# Designing a minibinder for a Paracoccus BLUF domain-containing protein

The target is a BLUF domain-containing protein from Paracoccus.

Target sequence: MTSDLADIEGLAYYLYRSAARPGLNGEDLQLILSSARRRNQSLGLTGCLHHEDGLFFQWLEGPADGLREVVALLEADERHQDLLVLDQGALQHRRFQDWRMRFSDRDRASLMDWFAGSDSSTVHRGDYVGGVVAFMMSVTV

Starting binder: MKIIDAEVNGRRYRIYIFEPRKGYYSAEVDDFDTGLLTLLRAKSKEELEKKIAKVIKDDDFRIEN

Structure prediction before any mutation:
């Protein structure tokens, strides 16, 4: 199972999924992205945010202290709900070091297409997490 | 997106009905008792309803407008 960030002192990561609040539009997304990039810069964080079909997927990485601060803010953020931690832990090297927050959406790449080239796909939660990670790393390349 | 919590024959599910896109409908059915997630795609709302109904074993399932 995933380790809690509380015990990590160095470089760490946090991967989550959440549901965007109903009615969130493109202007709202730009405000979210702008504030995230500013906050990431000040806390030494990098990452990727993917928005698709009303879901947010985000990988955040960097110094554990800064990451814990942002995680607390995410848990209180009214712009999403149903936050599900997919994975977290210590990190040996950054995956998104050139981006304060890389953004992708359905126009660039589709997570749903990544999992289901067919009409349906059934996966265990662990395989789902692995697939989400692989997808997010693919949009980096 | 709509989120529906359902219990069918003692099994607990969370159903995500995603925003439609260009002729496609999609959903995710999370089965809390097995840890399985079923990702579903369909060409119509009716087809998606039938696919969800099969996963949760509730032939009367309907997506409310």
């Amino acid at each position: 199972m995933t380790s809690d960030l509380a015990d990590i002192e160095g470089l760490a990561y946090y991967l989550y999924r959440s549901a965007a609040r109903p009615g969130l539009n493109g202007e709202d997304l730009q405000l979210i992205l702008s504030s995230a990039r500013r906050r990431n810069q000040s806390l030494g964080l990098t990452g990727c945010l993917h928005h698709e079909d009303g879901l947010f997927f985000q990988w955040l990485e960097g110094p554990a202290d800064g990451l814990r601060e942002v995680v607390a803010l995410l848990e209180a953020d009214e712009r999403h709900q149903d936050l599900l931690v997919l994975d977290q832990g210590a990190l040996q090297h950054r995956r998104f070091q050139d981006w304060r927050m890389r953004f992708s959406d359905r126009d660039r790449a589709s997570l749903m297409d990544w999992f289901a080239g067919s009409d349906s796909s059934t996966v265990h939660r662990g395989d789902y997490v692995g697939g989400v990670v692989a997808f997010m790393m693919s949009v980096t390349v | 997106m709509k989120i529906i919590d359902a219990e069918v024959n003692g099994r607990r599910y969370r159903i995500y009905i995603f925003e439609p896109r260009k002729g496609y409908y999609s959903a995710e059915v999370d089965d809390f008792d097995t840890g399985l997630l079923t990702l579903l795609r369909a060409k119509s709302k009716e087809e998606l309803e039938k696919k969800i109904a099969k996963v949760i074993k509730d032939d009367d399932f309907r997506i409310e407008n």

All structures here are computed, and what each sequence change does to binding is inferred from those predictions rather than measured.

## The loop at position 21 and the paired strand

Binder R21 sits in a loop, forming a salt bridge with target D53 while lying against the like-charged target R106. What does the swap R21H do? Predicted binding is essentially unchanged, so the starting binder remains the reference, the best design so far, on which each step builds. H21 touches D53 without the salt bridge, and binder Y24 gains hydrogen bonds to D53 and R106. Losing an attraction and a repulsion together may roughly cancel out.

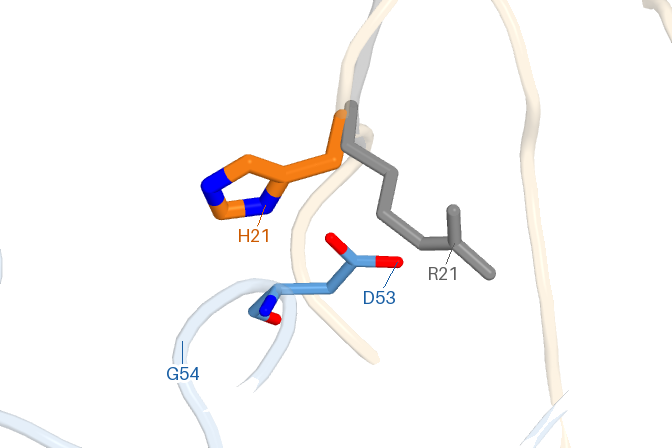
R21H near target D53 and G54, with the old binder laid onto the new pose, the old side chain gray, the new one orange and target residues blue. Each close-up shows one of several predicted models, with close polar atoms joined by dashes; the description keeps to bonds found in a majority of the models.

In the binder's third strand, E28 forms a salt bridge with target R17, which binder D30 only grazes. In the fourth, L39 rests on target M112 and F115 and pairs its backbone with target S121. How do E28L, D30Y and L39F fare together? Predicted binding is greatly reduced, and the swaps are dropped. The binder cannot be placed reliably, so there are no new contacts to read. Removing both acids near R17 or crowding position 39 could be responsible.

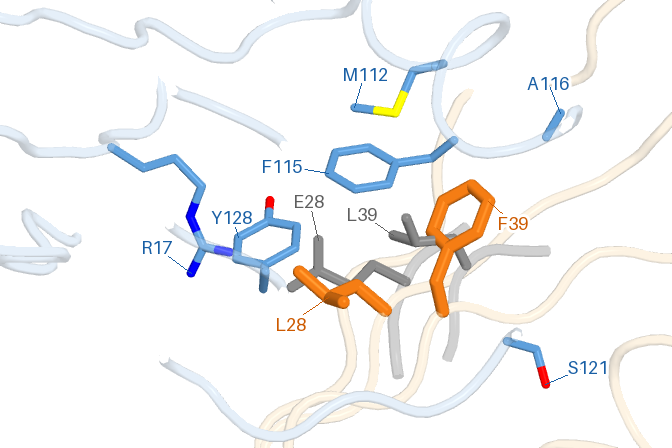
L39F and E28L with target R17, M112, F115 and Y128.

Binder R41, on the fourth strand, touches target M112 and makes a salt bridge to target D113, while binder K51, in the helix, makes one to target D119. What if R41S and K51R accompany R21L at the D53 contact? This step sharply reduces predicted binding, leaving the reference in place. Again no trustworthy arrangement emerges. Serine and leucine cannot form the arginines' salt bridges, a plausible cost, but the swaps cannot be judged separately.

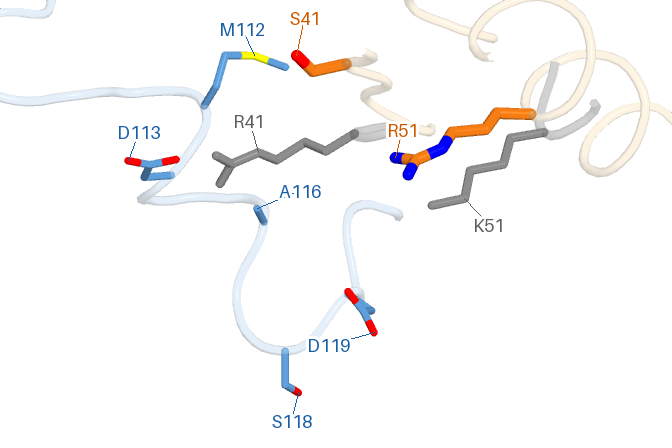
R41S and K51R with target M112, D113 and D119.

Binder I3, in the first strand, brushes target A19, Q81 and D82. What comes of I3R together with R21W, which replaces the arginine beside target D53 and R106? Predicted binding is much reduced, and neither is kept. R3 finds no lasting partner, W21 lies against target H51, D53 and G54, and binder D30 gains a salt bridge to target R125. These contacts suggest a shifted binder, though either swap could be the cause.

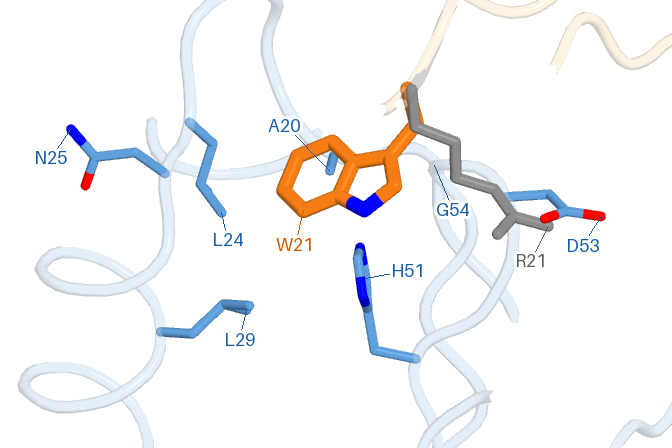
R21W near target H51, D53 and G54, with the old binder laid onto the new pose.

## The fourth strand and the N-terminus

Binder L37 pairs its backbone with target V123 and leans on target R125 and Y128, while binder L40 skims target D119 and S120. How does the strand respond to L37V and L40R? With predicted binding reduced, the reference stands. V37 keeps the same partners and R40 meets S120, but binder L36 loses target H124, and binder K51 loses its salt bridge to D119. The pair may disturb how the strand sits.

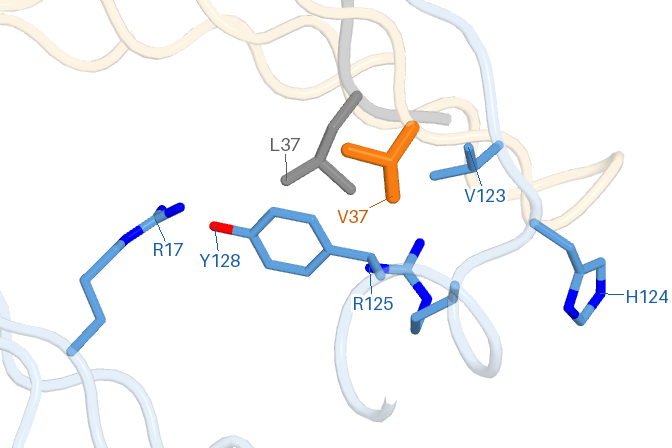
L37V with target V123, H124, R125 and Y128.

The binder's first residue, M1, touches target A19 and L55, and its L36 lies across target T122 and H124. What follows from M1L and L36A? Predicted binding is reduced, so both are discarded. L1 contacts target G54 instead, and A36 hardly reaches its neighbors. Less buried nonpolar surface at either site could explain the result.

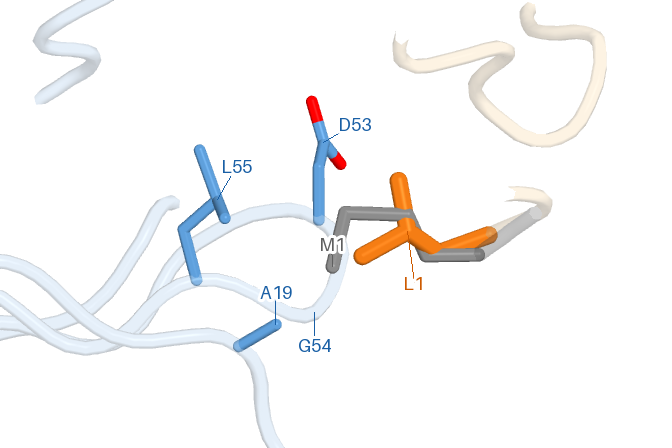
M1L with target A19, G54 and L55.

Binder F18, in a loop, contacts target D53, L55 and M112. On the fourth strand, G35 shares a backbone hydrogen bond with target R125, and L37 lies against that residue and target Y128. Where do F18Q, G35E and L37I lead? Predicted binding is improved, making this the new reference. Q18 retains only D53, E35 adds contact with target H124, and I37 keeps Y128, with the strand's backbone bonds intact. Binder Y16 also settles against target R17 and D82. The added contacts may account for the gain, but no single swap can be credited.

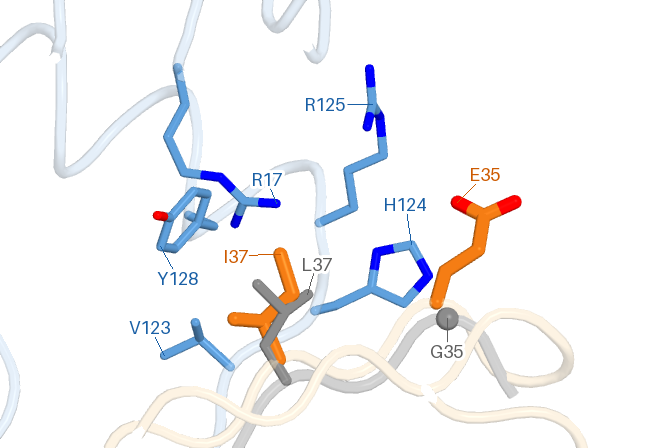
L37I and G35E with target V123, H124, R125 and Y128.

Binder I3 now rests against target Q81. What is the effect of I3F alone? It reduces predicted binding, so isoleucine stays. F3 makes only glancing contact with Q81, suggesting that the larger, flat ring fits this spot less well than a compact branched chain.

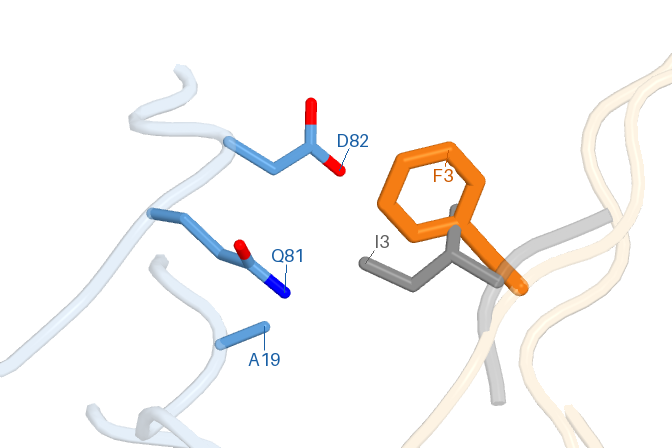
I3F with target A19, Q81 and D82.

Binder L39 faces a hydrophobic patch formed by target M112, F115 and Y128. What happens with L39M alone? Predicted binding is improved, and the swap joins the reference. M39 keeps those contacts and now also nestles against target S121, its backbone partner. Elsewhere, binder Q18 gains a hydrogen bond to the backbone of target E52. Methionine's longer, flexible chain probably follows the patch more closely.

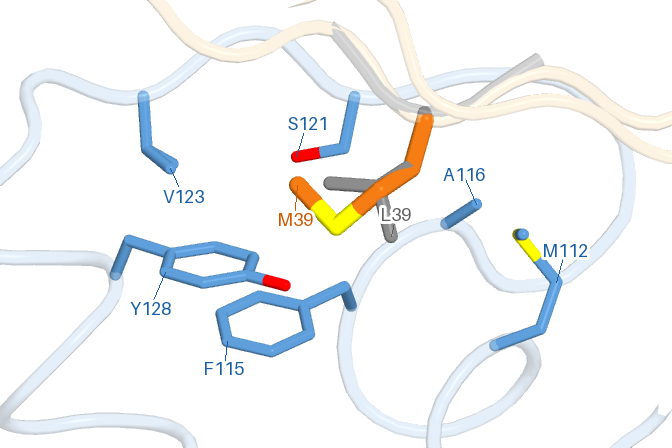
L39M with target M112, F115, S121 and Y128.

Binder E35 lies against target H124, and binder I37 against target Y128. What do E35Y and I37T bring? They leave predicted binding about unchanged and are not adopted. Both new residues keep the same neighbors and backbone hydrogen bonds, so these positions may depend more on backbone pairing than on a particular side chain.

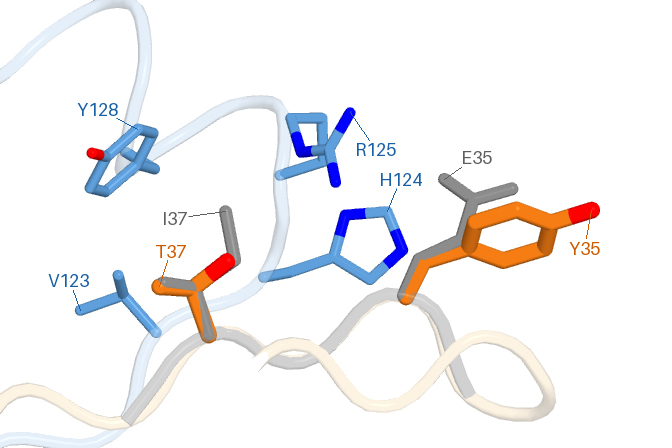
I37T and E35Y with target V123, H124, R125 and Y128.

Binder E19, in a loop, bonds backbone to backbone with target D53. Binder R41 forms its salt bridge with target D113 and also contacts target M112, G117 and D119. How do the charge-preserving swaps E19D and R41K turn out? The result is improved predicted binding, and both are carried forward. D19 has the same contacts as before, while K41 keeps the salt bridge and hydrogen bonds and now touches target A116. Lysine may fit more snugly, although its effect is not isolated.

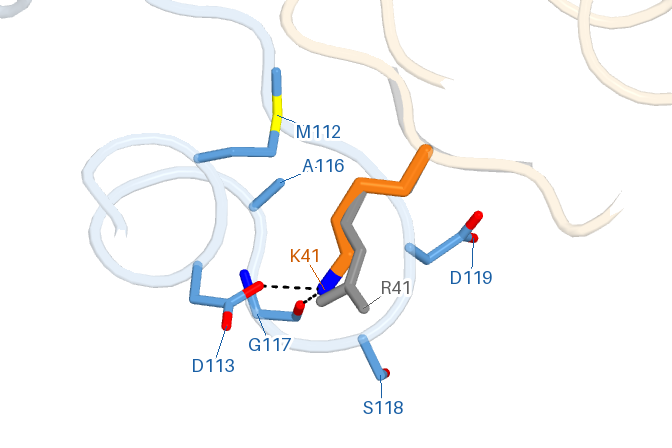
R41K with target M112, D113, A116, G117 and D119.

## The loop facing target R106 and the hydrophobic patch

Binder R14, in the second strand, forms a salt bridge with target D82, while K45 in the binder's helix has no stable target contact. What if R14K and K45E are combined with R21H at the D53 salt bridge? Predicted binding is effectively unchanged, and the reference holds. K14 preserves its salt bridge, H21 hydrogen-bonds to target R106, and E45 stays out of contact. Either positive side chain seems able to serve D82.

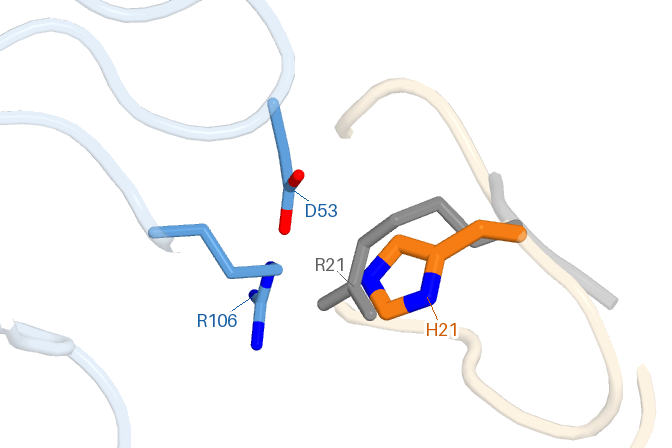
R21H with target D53 and R106.

Binder D59 lies in a loop with no regular target partner. Does anything shift when D59P accompanies R21H, again replacing the arginine between target D53 and R106? This step leaves predicted binding roughly unchanged, so neither swap is retained. H21 touches R106, P59 gains no partner, and binder Q18 loses its bond to target E52. Histidine appears tolerated without offering an advantage.

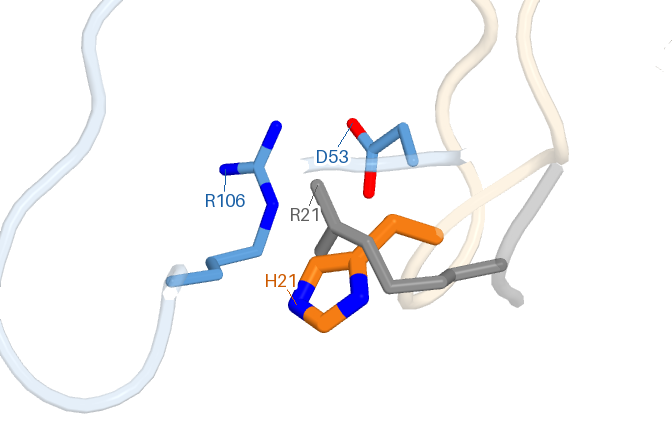
R21H beside target D53 and R106.

Binder M39 spans target M112, F115, S121 and Y128. What does M39V do? Predicted binding is reduced, and methionine remains. V39 still meets M112 and F115 and keeps the backbone bond, but no longer nestles against S121 or Y128. Valine is probably too short to cover the patch, consistent with methionine's advantage over leucine.

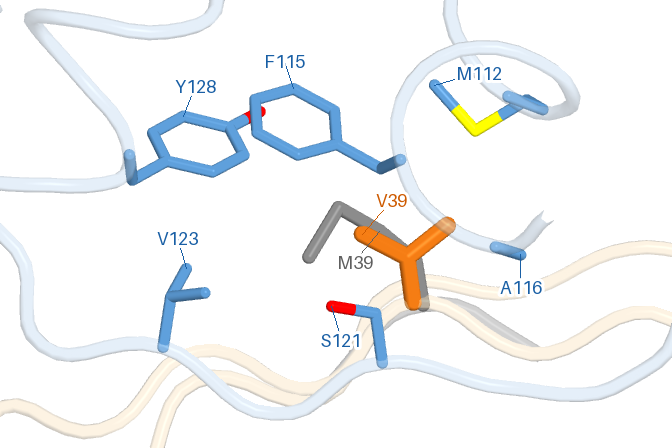
M39V with target M112, F115, S121 and Y128.

Binder Y24, a loop residue, only skirts target D53, S110, M112 and D113. How does Y24E fare when R21H also removes the nearby salt bridge to D53? Predicted binding comes out about unchanged, and the reference is kept. E24 forms a salt bridge with target R106, which H21 also touches. That gain may be offset by losing the D53 bridge and the bond from binder Q18 to target E52.

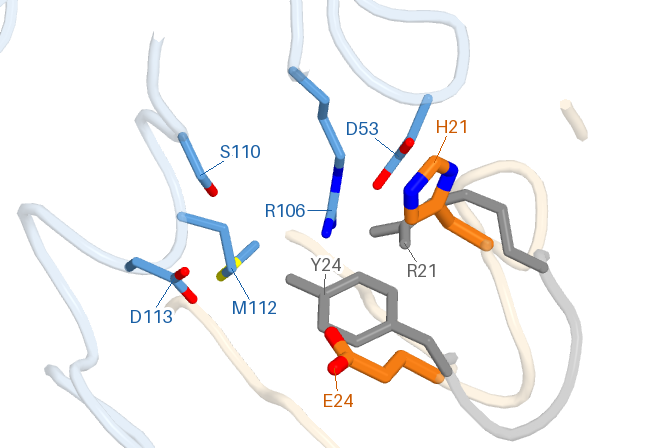
R21H and Y24E with target D53, R106, S110 and D113.

## Position 18 and the neighboring strands

Binder Q18 hydrogen-bonds to the backbone of target E52 and touches target D53 and L55, while binder T38 hydrogen-bonds to target T122. What results from Q18M and T38Q? Predicted binding is greatly reduced, and both are set aside. Q38 still bonds to T122, but M18 keeps only L55, and contacts with target Q81 and D82 thin out. Methionine cannot replace glutamine's polar bond, yet earlier steps lose that bond at little cost, so the contacts do not fully explain so large a drop.

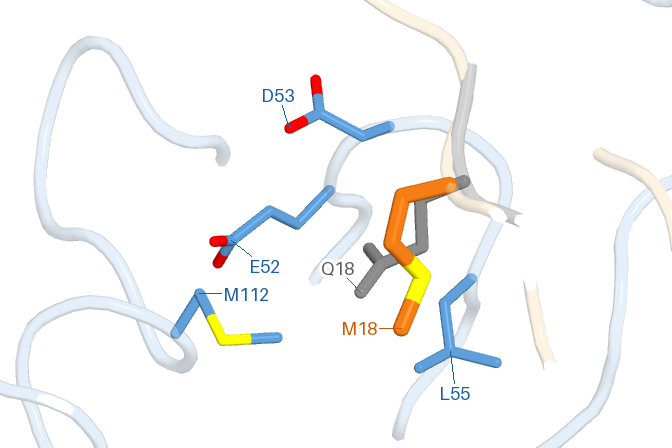
Q18M with target E52, D53, L55 and M112.

Binder E28 has a salt bridge to target R17 and contacts target L55 and Y128, and binder K41 sits against target M112 and A116. What about E28Q and K41R, with Q18T at the E52 contact? Together they reduce predicted binding, and none is kept. Q28 holds Y128 but loses the salt bridge, T18 touches only target D53, and R41 keeps its bridge to target D113 while approaching the positive target R106. Poorer charge matching is one likely cause; binder D19 also loses its backbone bond to D53.

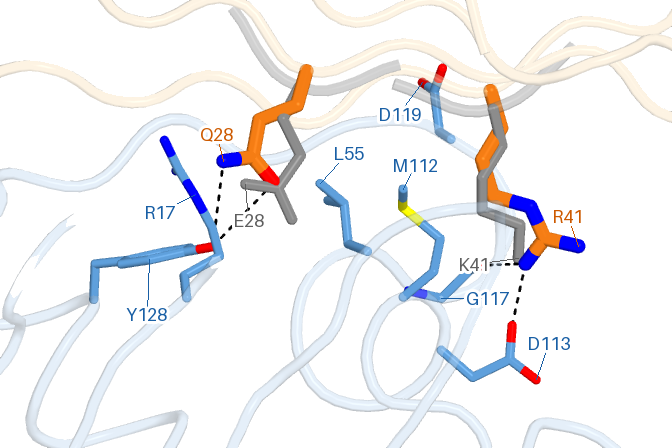
K41R and E28Q with target R17, M112, D113 and Y128.

Binder E35 and L36 both touch target H124, and L36 also meets target T122. How do E35N and L36N compare? Predicted binding is nearly unchanged, so the reference stays. N35 preserves the contacts of E35, and N36 lies against target T122 and V123. A polar residue seems acceptable at position 36, perhaps because asparagine, unlike alanine, still reaches the target.

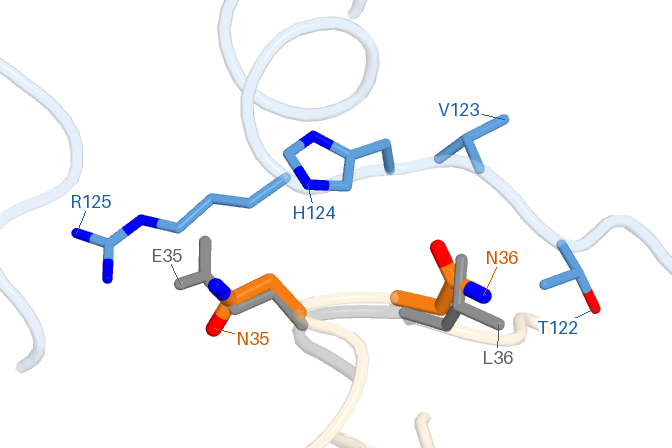
E35N and L36N with target T122, V123, H124 and R125.

## The whole interface

The best design overall carries F18Q, E19D, G35E, L37I, L39M and R41K. Its predicted binding is greatly improved over the start, and its interface is modelled with confidence.

Final binder: MKIIDAEVNGRRYRIYIQDPRKGYYSAEVDDFDTELITMLKAKSKEELEKKIAKVIKDDDFRIEN

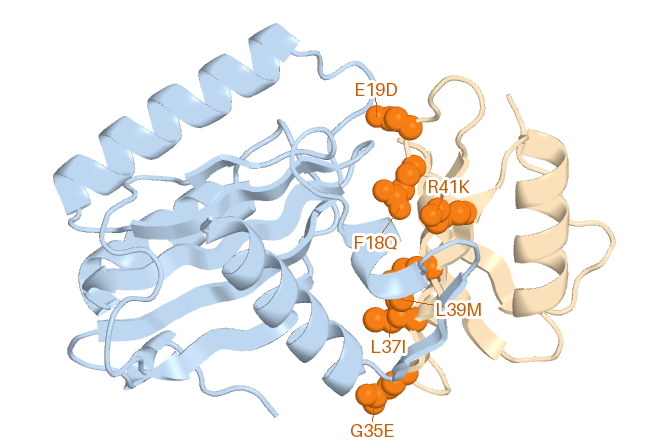
The whole final complex, with the target pale blue, the binder pale orange and side chains that differ from the start shown as orange spheres.

The predictions favor a binder strand whose positions 35, 37, 39 and 41 pair with the backbone of target R125, V123, S121 and D119. The clearest side-chain preference is at binder 39, where long, flexible methionine covers target M112, F115 and Y128 and does better than leucine or valine. Binder positions 35 to 37 accept several side chains, including polar ones.

Around that strand, the favored design matches charges: binder E28 and D30 face target R17, arginine or lysine at binder 14 faces target D82, and binder K41 and K51 face target D113 and D119. Binder Q18 and D19 hydrogen-bond to the backbone of target E52 and D53. Where tested, these choices rest on combined swaps, so they are less certain. Binder 21 can be arginine or histidine.

The predictions argue most directly against phenylalanine at binder 3 and valine at 39. More tentatively, they disfavor combinations that remove the charge at 28 or 41, replace Q18, trim 36 to alanine, or put leucine or tryptophan at 21.